# Mutations in an antibody Fv against a Sphingobacterium monooxygenase

The target was the antibiotic biosynthesis monooxygenase from Sphingobacterium.

Target sequence: MKIITRIWHGITKKEDADAYLNYLFDTGIKDYRSIKGNLSTKVLRRIDHDICHFMAITEWDSVNSIQEFAGETFEKARYYKEDKKYLLEFEEYVTHFETYVID

Starting Fv, numbered sequentially along each chain: VH: QVQLVQSGAEVKKPGASVKVSCKGSGYDFEDYDMHWVRQAPGQRLEWIGEIILIIDLIKYNQKFKGRVTLTVDISASTAYMELSSLRSEDTAVYYCARDTTKAIMAIWGQGTLVTVSS VL: DVVMTQSPLSLPVTPGEPASISCRSSQSLENDYGPNKVNWYLQKPGQSPQLLIYGVSNRASGVPDRFSGSGSGTDFTLKISRVEAEDVGVYYCMQHLQEPYTFGQGTKVEIK

The two are predicted to dock like this:
């Protein structure tokens, strides 16, 4: 099975870090986990001075499963309405990787 | 029902501008990307550009760079395409087309004929 | 820009017979992880284009199963297993792997 890792990155103000994390759980994380082909979901967070970096790192069994989340143009980042309230920038694309698991 | 209703036909002189509207109904307007496509008489369909409404990100076909402006009015559920410095070869039917959750350019407006003549 | 070339440009058919439309891209549309990004649209006389097939082979909602798509790389095909009178119009392939998104020149299907 070829595992595909999808990585999204975003930044917020430091003071919005907790609110945005909760928003992610209610939106993107919830939607990722609803899809059968989503094998894992991780959200990483790092406060750096006045900003907070977020990464959503997801693993998928196929592009077809990613497309259930992101649509036909799966390389586009999928944003939710209140992302405008928190995010300081909007990356148009996310990155996808072949995944090699080393035990 | 999901519908895209466009503004009426326009006749313009060379050098003028035209602004075509596309009103969406039956869905949450901000949730779906909108494309603009044109079809000159006897010619193939030609992609003009795209608005990613949720983040107000706009992409243009380089061919139209500098002459086309895509905008939206979320409160009116309406997208706009403005084309400036019109030439006779800009005579075409202009379409808006919306994505679905599965497919790009899946739902189309009825088209707006723009005629550019001296 | 990726050029999409359709063949034939005119396709007269007898109702009940199969039809096949070819679409060839000027460069590979191979997508390592998923379907090639090729859609098919039908423009019936006096109407806007309507989506038939997305991602090479997936029928859009409400599209009859007599329509099927196939292909990869540079060669793509739309097949109609048994043409009906309502199938007349101009068929376009479209690629959306690279901007600008580009359409073929169209294939006019008509009843002879």

All structures were predicted, and every change in binding was a computational model's judgement of those structures rather than a measurement.

## Step 1: H:isoleucine 55 to leucine

Mutating H:isoleucine 55 to leucine gave a variant that underperformed the starting Fv by a wide margin in silico. H:Ile55, in CDR-H2, had rested against the target's Tyr79 and Phe90 (only antibody residues carry the prefix H: or L:). The mutant could not be placed reliably, leaving no new contacts to inspect. Leucine is similarly hydrophobic but branches farther from the backbone, so shape may have been the problem. The start remained the parent sequence.

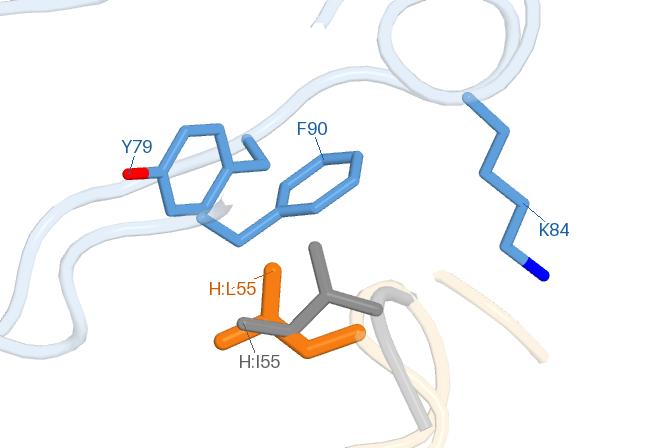
H:isoleucine 55 to leucine, with the old side chain in gray, the new one in orange, and target Tyr79, Lys84 and Phe90 in blue. Here and below, any dashes link polar atoms that lie close in one sampled model; the discussion ignores those that don't recur across predictions.

## Step 2: H:isoleucine 54 to leucine

Next door, H:isoleucine 54 to leucine performed on a par with the parent sequence. Both side chains lay against target Tyr79, Tyr80 and Lys81, suggesting room for either branching pattern. Elsewhere, L:Tyr33 lost touch with target Val63 at no evident cost. The mutation was not kept.

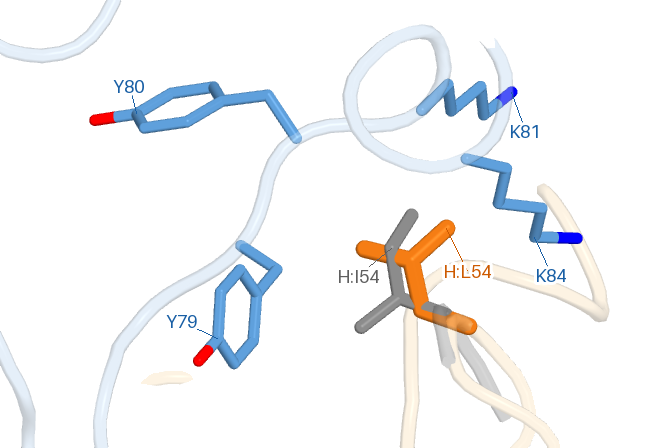
H:isoleucine 54 to leucine beside target Tyr79, Tyr80, Lys81 and Lys84.

## Step 3: H:glutamate 30 to glutamine and H:isoleucine 55 to valine

Together, H:glutamate 30 to glutamine and H:isoleucine 55 to valine badly underperformed in silico and were dropped. No trustworthy binding geometry emerged. Glutamine lacks the charge that had let H:Glu30, in CDR-H1, form a salt bridge with target Lys84, while valine offers less surface to Tyr79 and Phe90. Either loss, or both, could have been responsible.

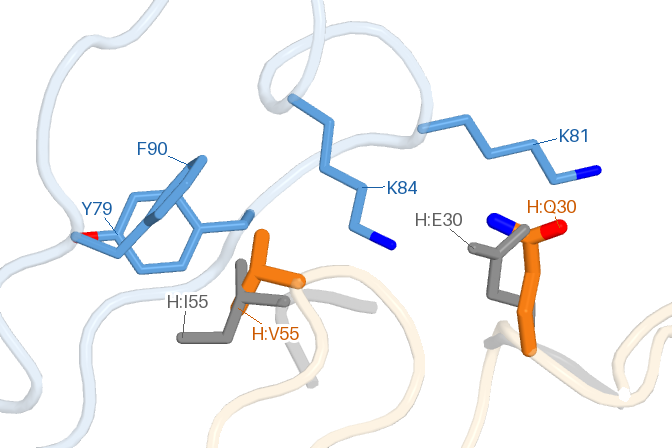
H:isoleucine 55 to valine and H:glutamate 30 to glutamine, with target Tyr79, Lys81, Lys84 and Phe90.

## Step 4: L:glycine 55 to tyrosine and L:histidine 96 to arginine

The variant combining L:glycine 55 to tyrosine with L:histidine 96 to arginine fell far below the parent sequence and was discarded. Both original residues had engaged target Glu72: L:Gly55 in CDR-L2 through a backbone hydrogen bond, and L:His96 in CDR-L3 through packing and a hydrogen bond. Larger side chains may have crowded that glutamate, but the modelled complex was too uncertain to show it.

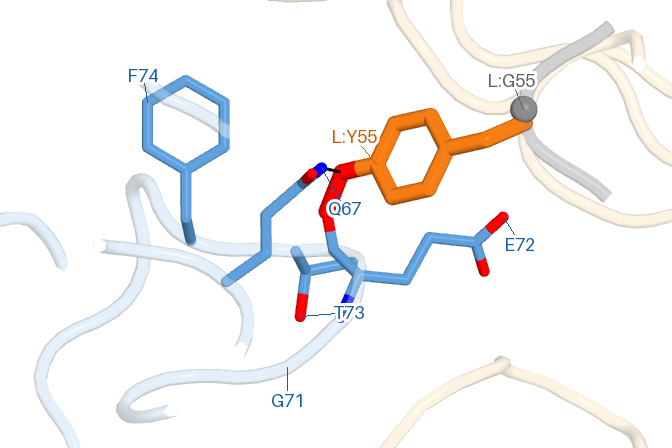
L:glycine 55 to tyrosine near target Gln67 and the loop from Gly71 to Phe74.

## Step 5: H:leucine 57 to valine and L:glycine 34 to arginine

With H:leucine 57 to valine and L:glycine 34 to arginine, the Fv underperformed in silico, and the parent sequence stood. H:Leu57 in CDR-H2 had leaned on target Glu92, whereas L:Gly34 in CDR-L1 had only grazed Val63. The variant's placement was unreliable, so lost packing at one site could not be distinguished from added bulk or charge at the other.

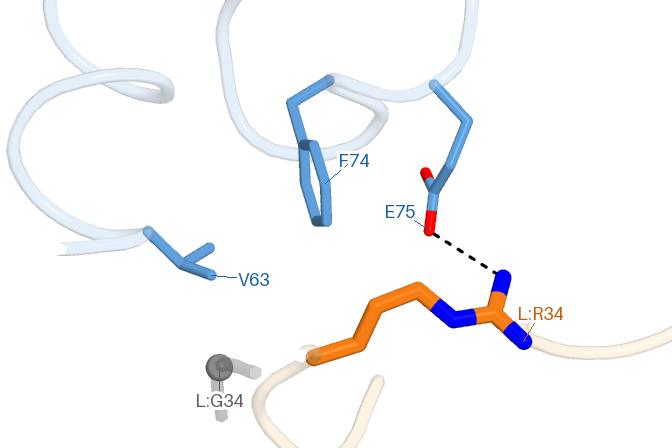
L:glycine 34 to arginine with target Val63, Phe74 and Glu75.

## Step 6: H:isoleucine 104 to leucine

Changing H:isoleucine 104 to leucine made no appreciable difference to predicted binding. This CDR-H3 residue hydrogen-bonded to target Glu72 through its backbone before and after, which probably explained the tolerance. L:Tyr33 again slipped off target Val63, and the parent sequence kept its isoleucine.

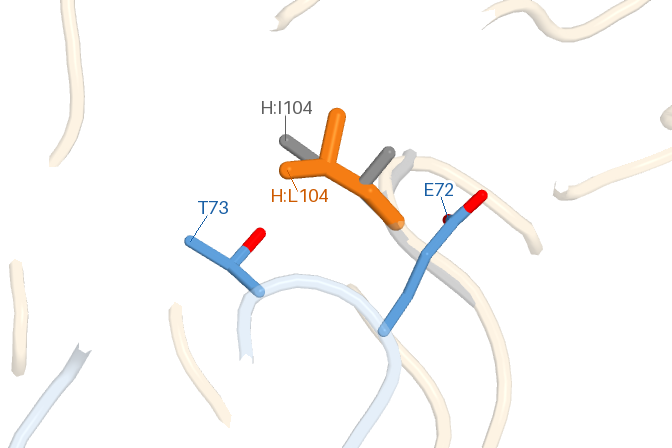
H:isoleucine 104 to leucine next to target Glu72 and Thr73.

## Step 7: H:isoleucine 55 to threonine

H:isoleucine 55 to threonine roughly matched the parent sequence in silico and was not adopted. Threonine preserved the packing against target Tyr79 and Phe90. Like isoleucine, and unlike leucine, it branches at the beta carbon, so that shape may have mattered more than hydrophobicity. Valine shares the branch, which cast suspicion on H:Gln30 in step 3, although valine was never tested alone.

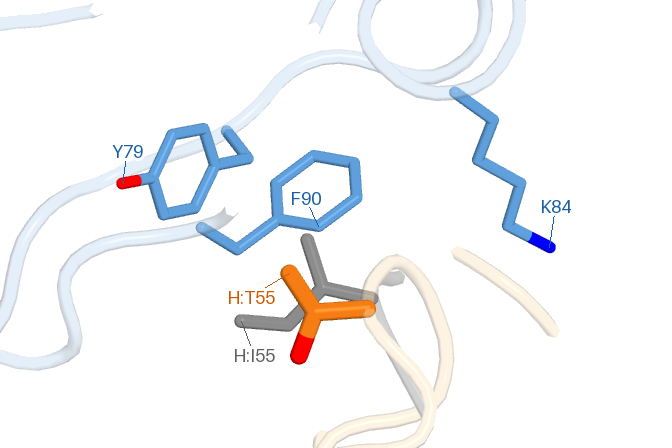
H:isoleucine 55 to threonine among target Tyr79, Lys84 and Phe90.

## Step 8: L:tyrosine 33 to histidine and L:lysine 37 to tyrosine

Pairing L:tyrosine 33 to histidine with L:lysine 37 to tyrosine, both in CDR-L1, left computed performance about level. L:Tyr33 had touched target Val63 and Glu98; the histidine retained Val63 and exchanged Glu98 for the target's Phe74 and His96. The salt bridge from L:Lys37 to target Glu75 gave way to a hydrogen bond and packing. A gain may have offset a loss, and neither mutation went forward.

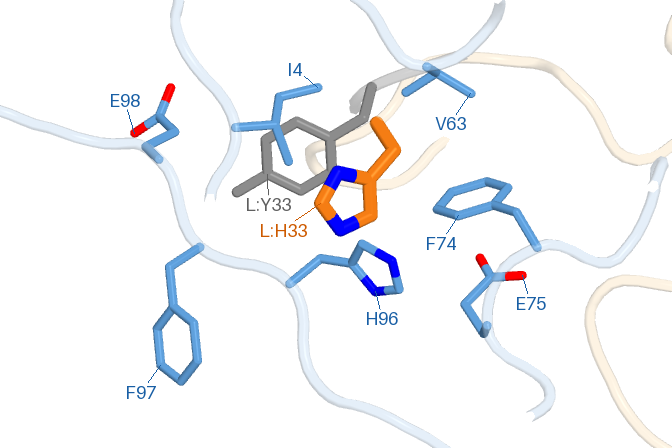
L:tyrosine 33 to histidine amid target residues including Val63, Phe74, His96 and Glu98.

## Step 9: L:histidine 96 to phenylalanine

On its own, L:histidine 96 to phenylalanine outperformed the parent sequence in silico. The new ring gave up histidine's hydrogen bond to target Glu72 but lay against both Glu72 and Thr73. L:Lys37 also gained a hydrogen bond to the Glu72 backbone, while L:Tyr33 lost Val63. With other polar partners already around Glu72, broader packing was plausibly worth more than the lost bond. L:Phe96 entered the parent sequence.

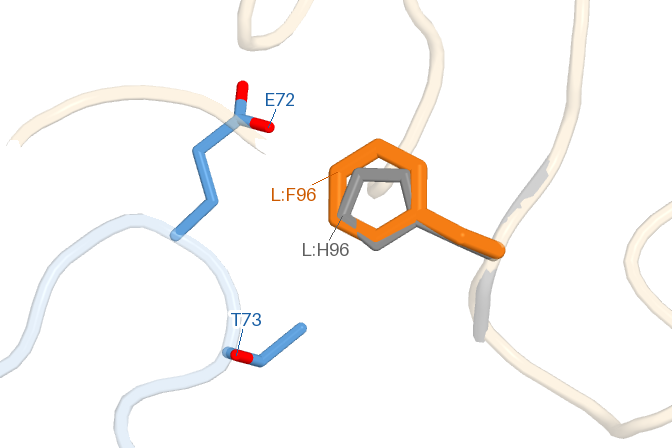
L:histidine 96 to phenylalanine beside target Glu72 and Thr73.

## Step 10: L:tyrosine 33 to tryptophan

The Fv carrying L:tyrosine 33 to tryptophan outperformed the updated parent sequence in silico and replaced it. Where tyrosine had rested only on target Glu98, the indole also reached the target's Ile4, Phe74, His96 and Phe97. Its neighbours joined in, L:Asn31 meeting Phe74 and L:Pro35 meeting Val63 and Phe74. The larger ring seemed to seat CDR-L1 across a mostly hydrophobic, aromatic patch.

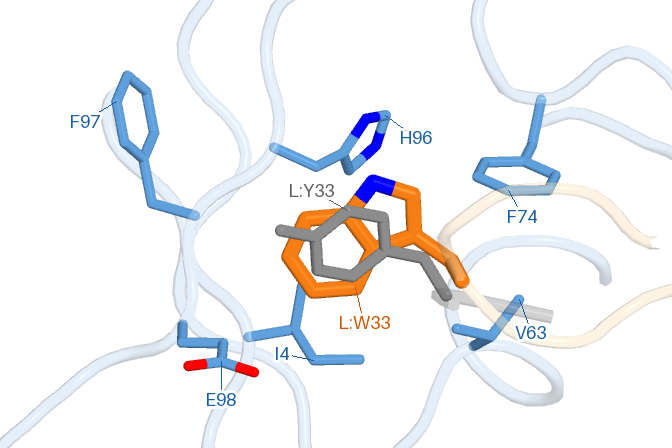
L:tyrosine 33 to tryptophan with target Ile4, Val63, Phe74, His96, Phe97 and Glu98.

## Step 11: L:tryptophan 33 to phenylalanine

Taking L:tryptophan 33 to phenylalanine made the Fv underperform in silico, so tryptophan stayed. Phenylalanine reached the same target residues, and Val63 as well, but L:Asn31 and L:Pro35 lost their packing. Tryptophan's advantage may therefore have lain partly in how it positioned the surrounding loop.

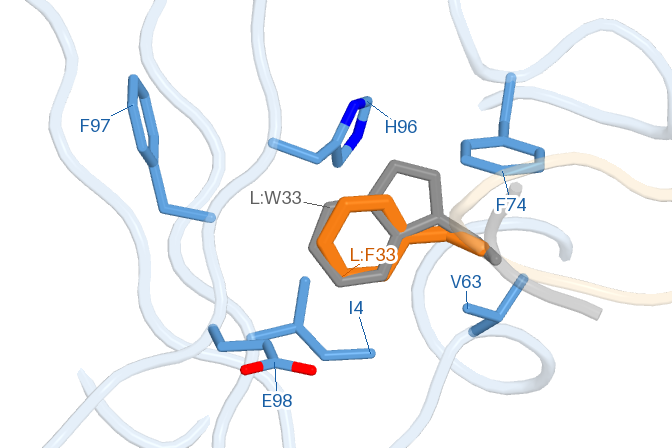
L:tryptophan 33 to phenylalanine with target Ile4, Val63, Phe74 and His96 through Glu98.

## Step 12: L:proline 35 to alanine and L:phenylalanine 96 to aspartate

L:proline 35 to alanine plus L:phenylalanine 96 to aspartate underperformed severely in silico, and neither was retained. Alanine held on to target Phe74 but not Val63. Aspartate lost Thr73 and put a negative charge beside target Glu72, whose hydrogen bonds to L:Asn39 and the H:Ile104 backbone disappeared, with H:Ile104 packing against it instead. L:Asn31 also left Phe74. Repulsion looked the likelier cause, though the mutations were not separated.

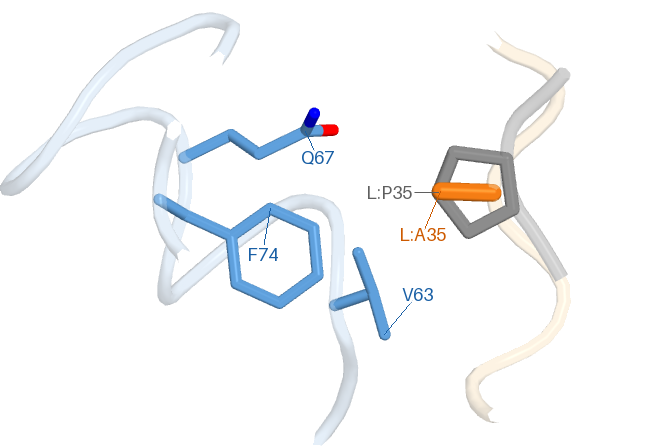
L:proline 35 to alanine near target Val63, Gln67 and Phe74.

## Step 13: H:threonine 101 to glutamate and L:proline 35 to valine

Introduced together, H:threonine 101 to glutamate and L:proline 35 to valine outperformed the parent sequence in silico, and both were carried forward. The contacts did not reveal why. H:Glu101 in CDR-H3 merely brushed target Ala70 and Gly71, as threonine had; L:Val35 took over proline's contacts with Val63 and Phe74; and L:Asn31 lost its contact with Phe74. Neither mutation could be credited alone.

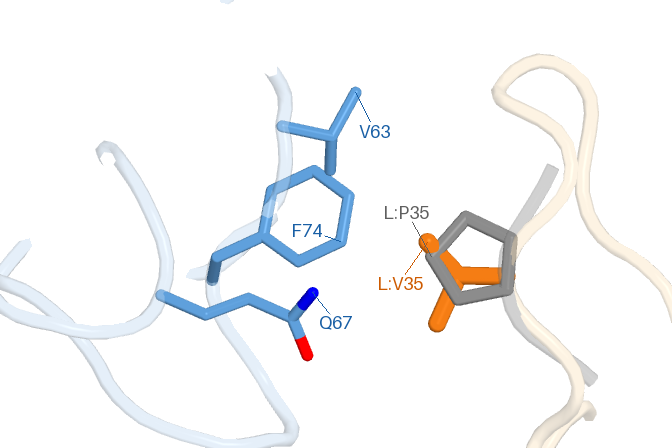
L:proline 35 to valine near target Val63, Gln67 and Phe74.

## Step 14: L:lysine 37 to tyrosine

Tested alone, L:lysine 37 to tyrosine underperformed in silico and was set aside. Lysine had provided both a salt bridge to target Glu75 and a hydrogen bond to the Glu72 backbone, whereas tyrosine managed only a hydrogen bond to Glu75. This acidic stretch of loop apparently preferred a flexible, positively charged partner.

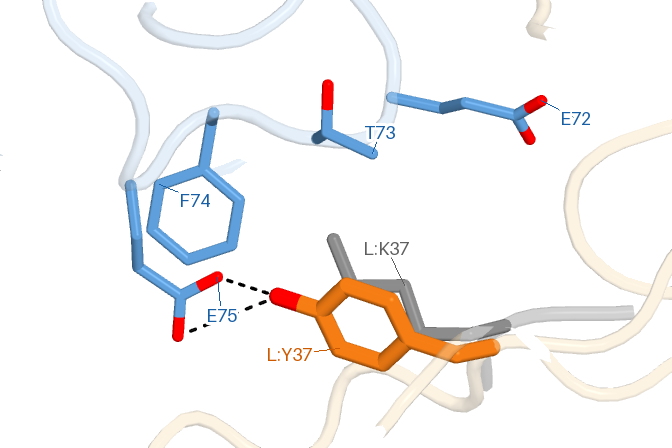
L:lysine 37 to tyrosine alongside target Glu72, Thr73, Phe74 and Glu75.

## Step 15: H:aspartate 28 to arginine and H:glutamate 101 to threonine

Combining H:aspartate 28 to arginine with the reversion of H:glutamate 101 to threonine yielded an Fv that underperformed the parent sequence in silico. H:Asp28 in CDR-H1 had formed a salt bridge with target Lys81, while arginine found no lasting partner. H:Thr101 made a main-chain hydrogen bond to the backbone of target Gly71. Losing the charge pair was a plausible cause, but the reversion could also have contributed. Neither was kept.

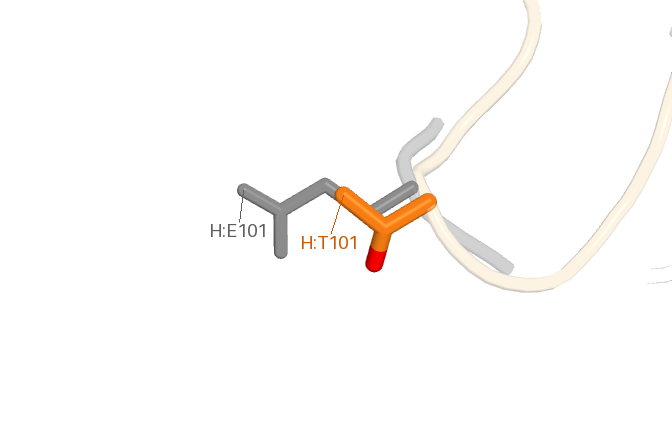
H:glutamate 101 to threonine, with no target residue near enough to be drawn.

## The resulting Fv and the target's preferences

The best design came from step 13 and far outperformed the start in silico, with a confidently predicted interface. It differed from the start at H:Glu101, L:Trp33, L:Val35 and L:Phe96.

Final Fv: VH: QVQLVQSGAEVKKPGASVKVSCKGSGYDFEDYDMHWVRQAPGQRLEWIGEIILIIDLIKYNQKFKGRVTLTVDISASTAYMELSSLRSEDTAVYYCARDTEKAIMAIWGQGTLVTVSS VL: DVVMTQSPLSLPVTPGEPASISCRSSQSLENDWGVNKVNWYLQKPGQSPQLLIYGVSNRASGVPDRFSGSGSGTDFTLKISRVEAEDVGVYYCMQFLQEPYTFGQGTKVEIK

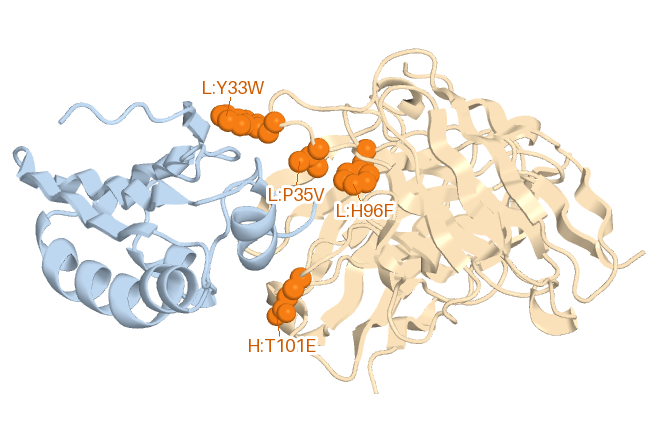
The whole final complex, with the target in pale blue, the Fv in pale orange and side chains that differ from the start as orange spheres.

On the light chain, the predictions favored tryptophan at L:33 over the patch around target Phe74 and Phe97, with a compact nonpolar neighbour at L:35. They also favored phenylalanine at L:96 against Glu72 and Thr73, and lysine at L:37 for Glu75. Target Glu72 was central, hydrogen-bonded by L:Asn39 and the backbones of L:Gly55, H:Lys102 and H:Ile104.

On the heavy chain, they favored isoleucine or leucine at H:54 and isoleucine or threonine at H:55, both against target Tyr79. The best design also retained acidic residues at H:28 and H:30 opposite Lys81 and Lys84, and H:Leu57 and H:Lys59 against Glu92.

The predictions argued against leucine at H:55, a smaller ring at L:33 and tyrosine at L:37. Less certainly, because the evidence came from paired mutations, they disfavored either charge at L:96, bulk in place of L:Gly34 or L:Gly55, and loss of the CDR-H1 salt bridges.